Nanobody mutations against an IS110-like transposase domain

A glutamate projecting from a helix sits at the centre of this site, where all three binding loops of the starting nanobody meet it. Beside it lie strands bearing aromatic side chains and a loop containing proline and arginine. The target is the IS110-like N-terminal domain-containing transposase protein from Sulfolobaceae, possibly just one domain of it. All structures and effects on binding here are computed, not measured.

Target: MKTPVAGINISKDKLIVYFQGKFYEFPNDKQGFEEVMPRGCKVGIKSTGVYHVNLAKYEVRVINPLVIKKFKDFRGKKSDKNDAKKLAELVVNM

Starting nanobody: QVQLQESGGGLVQSGGSLRLSCAASRNVETINGGGWYRQAPGNQRELVASINLFGYANYVDSVKGRFTISRDIAENTVYLQMNSLNPEDTAVYYCKGYLGKDGESTRYWGKGTQVTVSS

Co-folded model of the target and the binder:
């Protein structure tokens, strides 16, 4: 894989990011988006949520929440971190 | 209390180089992104260089090709390599960083380090 991948789950106040096996949180504002909007990284992001940047400038894969639910294993708890990881994993195969 | 600490500033002759370092005062928090800003007397603080979570660097035009921002994840430190310095680069340089435990990020500023470039 030439381009690294990340997943971003957008909550009201936070961006939850899964990147290279680790989780990160950033404020959900323009400066926070600029820290995680992809230059040099392919990003999976939910189709819902408030975007404080123009996504057309970036290599972003917008993912339907229903796809996220289907990917979740039965014993996995719903969490913003788990969704961010799932988004990253989905983008690998896109 | 957590703070970002800048080091490596000082007095240098025109054409010289300096390397600024920025680290958390407590080495228990990861620096996940950030940048360097500068403020000369009588001016507003301005962005110099930034580096995002993924390692992509961005620069203001006046320093492009002369300055390099980098991040050492193992040392939990952000650097600014400043080459071909000129007197217009004289300013207090501030580090901005996103710090947190377990990937959580809160925005912090350092206290600044003086860079003075003499002719």
């Amino acid at each position: 894989m030439k381009t690294p991948v990340a997943g971003i789950n957008i909550s009201k106040d936070k961006l939850i990011v899964y990147f290279q096996g680790k989780f990160y949180e950033f404020p959900n504002d323009k400066q926070g988006f600029e820290e995680v909007m992809p230059r040099g990284c392919k990003v999976g992001i939910k189709s819902t949520g408030v975007y404080h940047v123009n996504l057309a400038k970036y290599e972003v894969r917008v993912i339907n929440p229903l796809v996220i639910k289907k990917f979740k294993d039965f014993r996995g708890k719903k969490s913003d971190k788990n969704d961010a990881k799932k988004l990253a994993e989905l983008v690998v195969n896109m | 209390q957590v703070q970002l600490q800048e080091s490596g500033g000082g007095l240098v002759q025109s054409g010289g180089s300096l390397r600024l370092s920025c680290a958390a005062s407590r080495n228990v928090e990861t620096i996940n992104g950030g940048g360097w800003y500068r403020q000369a007397p009588g001016n507003q603080r301005e962005l110099v260089a930034s580096i995002n979570l993924f390692g992509y660097a961005n620069y203001v035009d006046s320093v492009k090709g002369r300055f390099t921002i980098s991040r050492d994840i193992a040392e939990n430190t952000v650097y600014l390599q400043m080459n071909s310095l000129n007197p217009e680069d004289t300013a207090v340089y501030y580090c901005k960083g996103y710090l947190g435990k377990d990937g959580e990020s809160t925005r912090y500023w350092g206290k600044g380090t003086q860079v003075t470039v003499s002719s």

Numbering is sequential along each chain, with no antibody scheme. Mutations are always in the nanobody, and each variant is compared with the template, the best design so far.

1. What happens with G33T in CDR1 and N52I in CDR2? The pair is predicted to impair binding. G33 only grazes target E35, while N52 rests against it and hydrogen-bonds to the target's M37 backbone. Isoleucine cannot make that side-chain bond, and threonine may crowd the glutamate, but without a reliable pose both explanations are inferences.

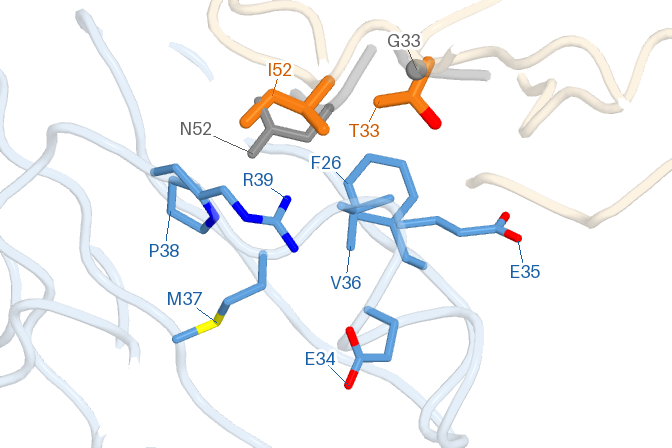
N52I and G33T near target F26, E35 and M37, with old side chains gray, new ones orange and target residues blue. Throughout, dashed lines are the polar contacts of just the one model drawn; the discussion ignores those that don't recur across predictions.

2. How do I51H in CDR2 and E104Y in CDR3 fare? Predicted binding is essentially unchanged, so the template stays. Position 51 brushes target E35 either way. E104 skims target K14 and E25, whereas tyrosine lies against E25, a new contact that brings the pair no evident benefit.

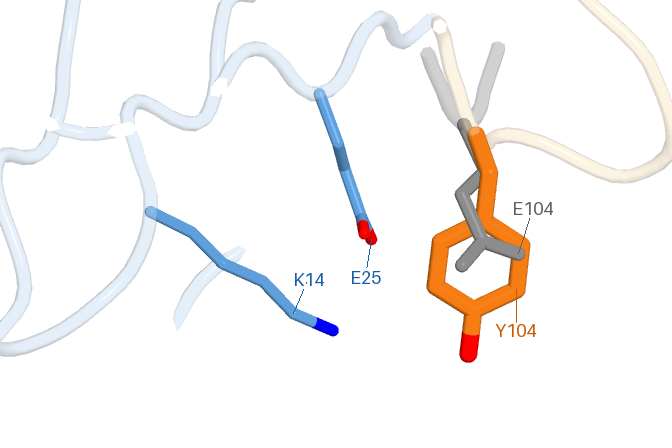
E104Y beside target K14 and E25.

3. What about L53F in CDR2 with E104R? This variant is predicted to impair binding. L53 nestles among target V17, Y24, F26 and V36, and its backbone bonds to that of E35. No dependable pose emerges. Since position 104 is peripheral, a rigid ring in the leucine's space is the likelier cause, though the charge reversal could contribute.

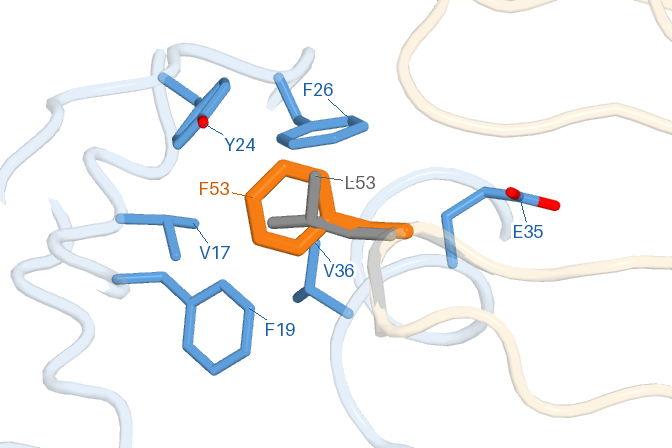
L53F among target V17, Y24, F26 and V36.

4. And if L53F is paired with N32H in CDR1? Again the mutations are predicted to impair binding, and the model cannot place the nanobody with confidence. N32 and L53 both touch target Y24 and F26, so the new rings may crowd the same surface. Recurrence adds suspicion to L53F without isolating it.

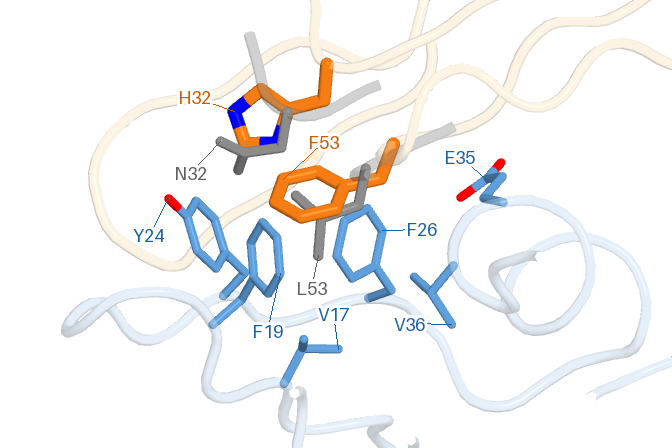
L53F and N32H near target V17, Y24, F26 and V36.

5. What follows from N32G with F54W in CDR2? The combination is predicted to impair binding. F54 occupies a hydrophobic pocket formed by target A6, F19, V36, P38, C41 and V43. Tryptophan may be too large for it, while glycine removes the side chain that meets target Y24 and F26. The pose is too uncertain to tell which matters.

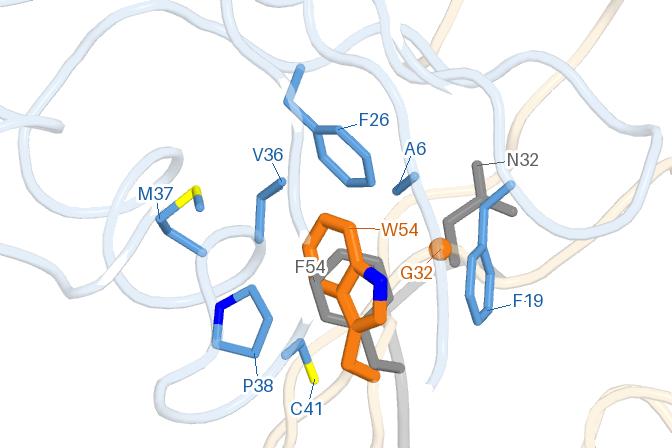
F54W and N32G with target A6, F19, F26, V36, P38 and C41.

6. How does the template take G34P in CDR1 with L53Y? These are predicted to impair binding severely, leaving no credible pose. The G34 backbone hydrogen-bonds to target E35, and proline has no amide hydrogen to donate. Tyrosine brings both bulk and a hydroxyl to the leucine's largely nonpolar surroundings. Either could be responsible.

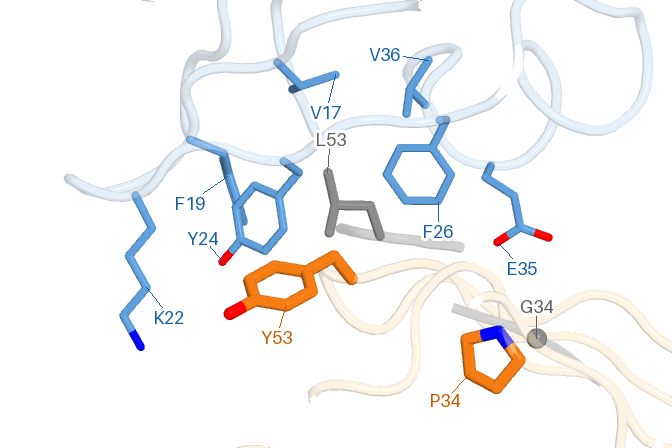
L53Y and G34P near target V17, Y24, F26 and E35, with the variant laid onto the earlier design's pose.

7. What do Y56E in CDR2 and R107Y in CDR3 do? Together they are predicted to improve binding, and both enter the template. Y56 simply leans on target R39. Glutamate lies against P38 and R39 and hydrogen-bonds to the backbone of R39, G40 and C41, plausibly because a carboxylate suits the loop's amide groups. Y107 gives up the arginine's salt bridge to target D29 and hydrogen bond to Q31, and nanobody N32 leaves target F26. The loop bonds may outweigh these losses, but neither mutation is tested alone.

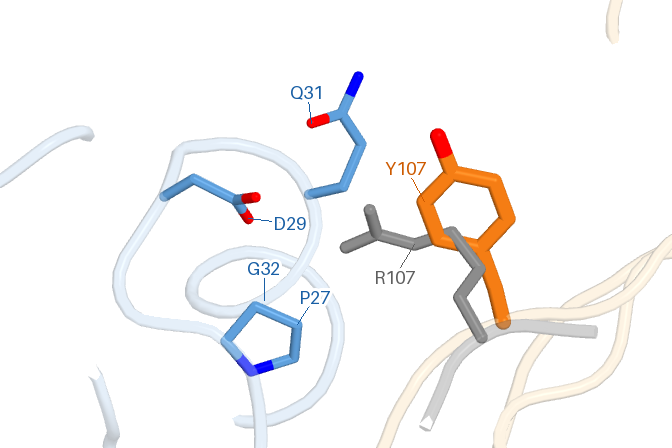
R107Y near target P27, D29 and Q31.

8. What is the effect of F54L with E56D? The pair is predicted to impair binding sharply. Both side chains shrink, and no trustworthy pose remains. Leucine probably fills the pocket around target F19 and V36 less well, and aspartate may keep the charge yet fall short of the target's R39–C41 backbone.

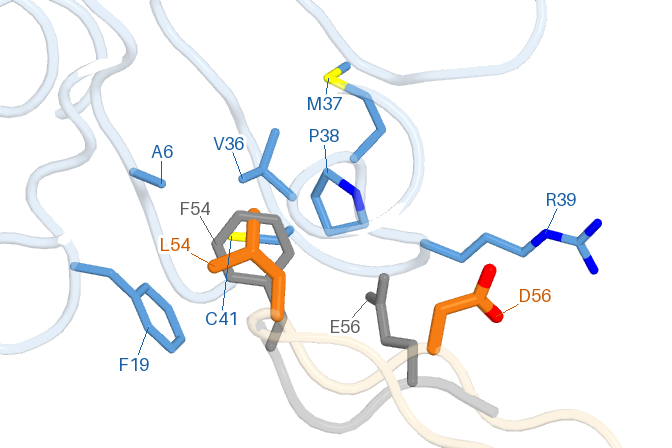
F54L and E56D near target F19, V36, P38, R39 and C41.

9. Where does E56N lead with S105N in CDR3? It is predicted to impair binding. N56 keeps a bond to the target's R39 backbone but loses G40 and C41, while N105 still bonds to the E25 backbone, as serine does. Nanobody F54 trades target V43 for M37, G34 loses its bond to target E35, and Y98 gains one to target F26. The shorter, neutral residue at 56 seems to hold the loop less fully.

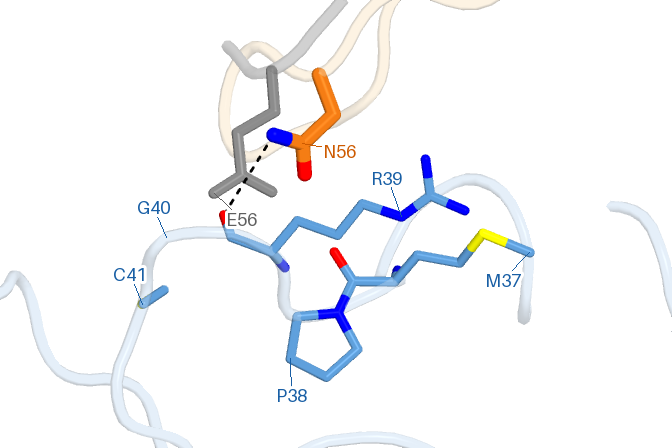
E56N beside the target loop from M37 to C41.

10. Suppose E56N comes with G34A instead? This is predicted to impair binding greatly, and the pose becomes unreliable. Asparagine presumably loosens the hold on the target loop again, while a methyl group may disturb the backbone where G34 bonds to target E35. The larger drop may reflect the two acting together.

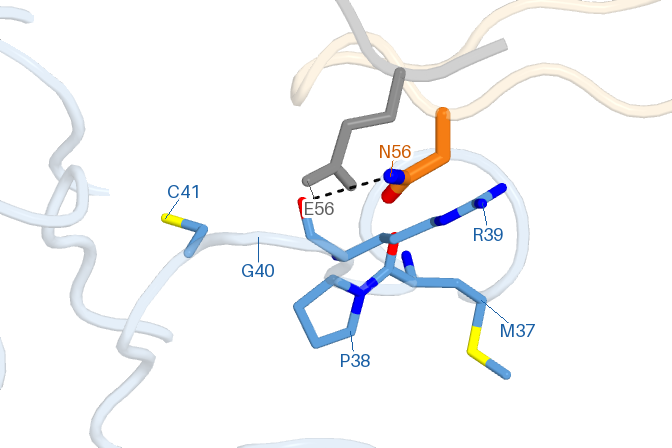
E56N with target P38, R39, G40 and C41.

11. What comes of T30E and G33A, both in CDR1? They are predicted to improve binding substantially and are carried forward. Position 30 makes no lasting contact before or after. Where G33 merely grazes target E35, alanine sits against both F26 and E35, suggesting that its methyl fills a small gap. Nanobody G103 and S105 regain backbone-to-backbone bonds with target E25, and Y98 bonds to the target's Q31 backbone, although G34 loses its bond to E35. An indirect contribution from T30E remains possible.

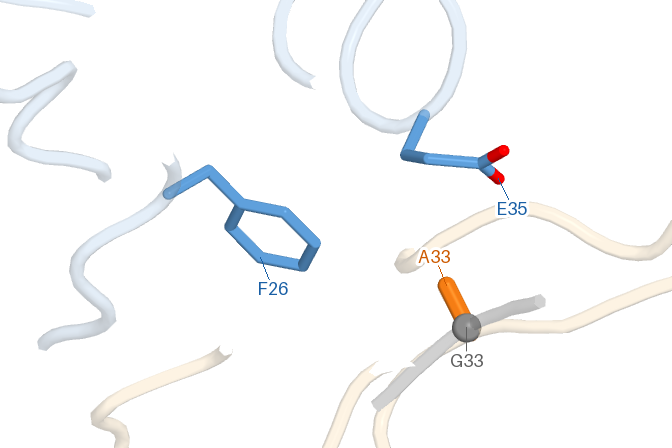
G33A next to target F26 and E35.

12. How does the updated template respond to N32Y with N58T in CDR2? The mutations are predicted to impair binding. Tyrosine keeps the asparagine's contact with target Y24, adds F26 and bonds to the E25 backbone. T58 hydrogen-bonds to target R39, which N58 rests against. However, nanobody L53 shifts from target V36 to F19, and the bonds from Y98 to target Q31 and G103 to target E25 disappear. Local gains appear to cost fit elsewhere.

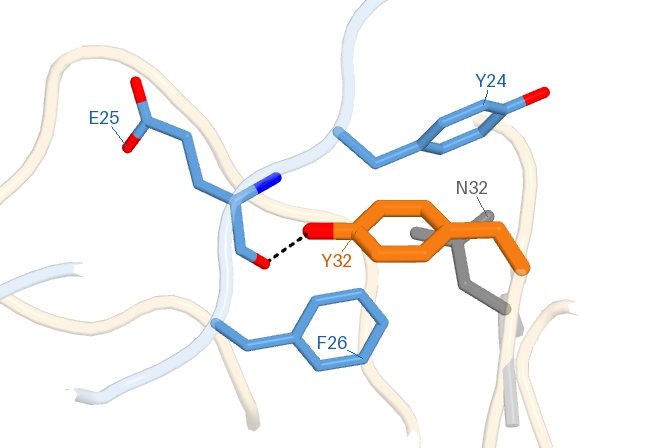
N32Y beside target Y24, E25 and F26.

13. What if N32Y accompanies S105R? This too is predicted to impair binding. Y32 makes the same new contacts, and L53 again reaches target F19. R105 lies against target E25 without the serine's backbone pairing or contact with F26. The Y98 and G103 bonds vanish again, as does the bond from E56 to target C41. Opposite charges seem a poor substitute for backbone pairing.

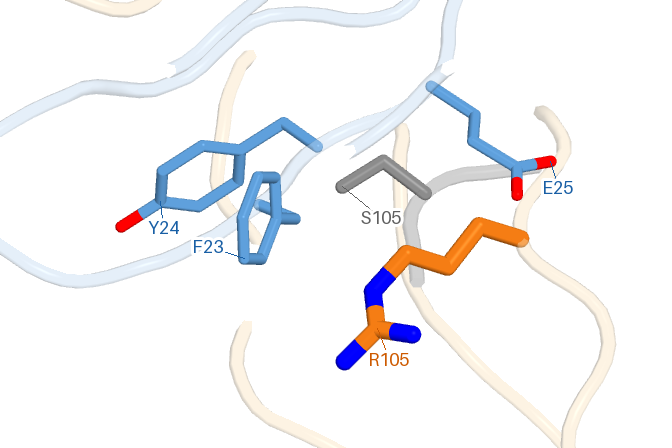
S105R near target F23, Y24 and E25, with the old binder laid onto the new pose.

14. How do G34A and N58T behave together? They are predicted to impair binding. Position 34 only brushes target E35 with either residue, T58 again bonds to target R39, and Y98 loses its bond to target Q31. These small contact changes do not clearly explain the result.

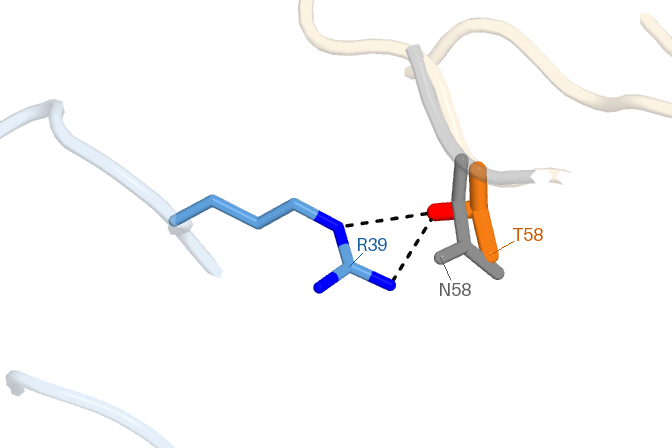
N58T beside target R39.

15. What about A57P in CDR2 with S105R? The variant is predicted to impair binding. Proline, like alanine, scarcely reaches target R39, although nanobody E56 gains a backbone bond there. R105 has no stable contact, giving up target E25 and F26, and the Y98 and G103 bonds are lost. Both variants with R105 lose the pairing with E25, suggesting that arginine unsettles CDR3.

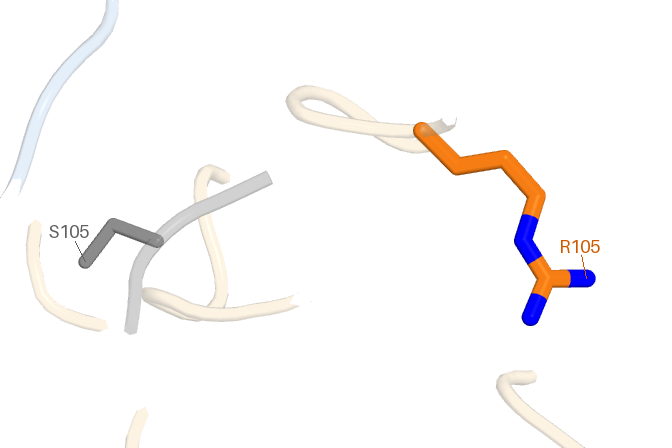
S105R, with the old binder laid onto the new pose and no target residue close enough to draw.

16. What happens when L53F is combined with F54Y? The pair is predicted to impair binding heavily, with no convincing pose. Phenylalanine again enlarges the side chain beside target V17 and Y24, while tyrosine would push a hydroxyl into the nonpolar pocket around A6 and V43. Their separate effects are unknown.

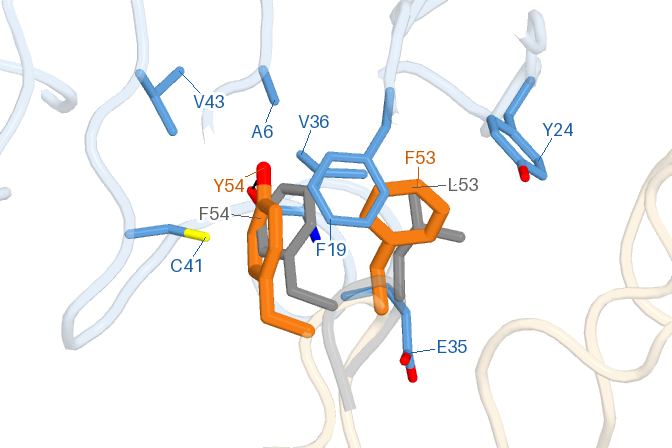
F54Y and L53F among target A6, F19, Y24, V36 and V43.

The best design overall is variant 11, carrying T30E, G33A, Y56E and R107Y. It is predicted to bind far better than the starting nanobody, with a moderately confident interface.

Final nanobody: QVQLQESGGGLVQSGGSLRLSCAASRNVEEINAGGWYRQAPGNQRELVASINLFGEANYVDSVKGRFTISRDIAENTVYLQMNSLNPEDTAVYYCKGYLGKDGESTYYWGKGTQVTVSS

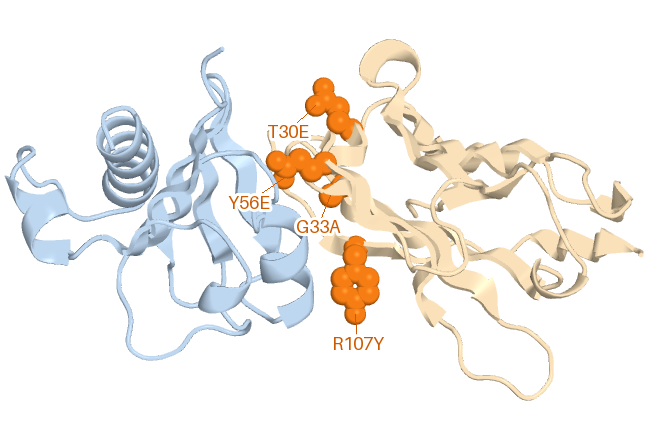
The final complex, with the target pale blue, the nanobody pale orange and side chains that differ from the start as orange spheres.

What does this target want? Bearing in mind that mutations always come in pairs here, the predictions favor a hydrophobic CDR2 tip: leucine at 53 against target V17, Y24, F26 and V36, and phenylalanine at 54 in the adjoining pocket. Flanking these, they favor asparagine at 52 for the target's M37 backbone and glutamate at 56, long enough to reach the R39–C41 backbone. Alanine at 33 and tyrosine at 98 meet target F26 and E35, while the small G103 and S105 pair with the E25 backbone.

The predictions disfavor variants with rings at 32 or 53, a larger, smaller or more polar residue at 54, shorter side chains at 56, or arginine at 105. They also favor keeping glycine at 34 and asparagine at 58. An added contact looks worthwhile only when the existing fit survives it.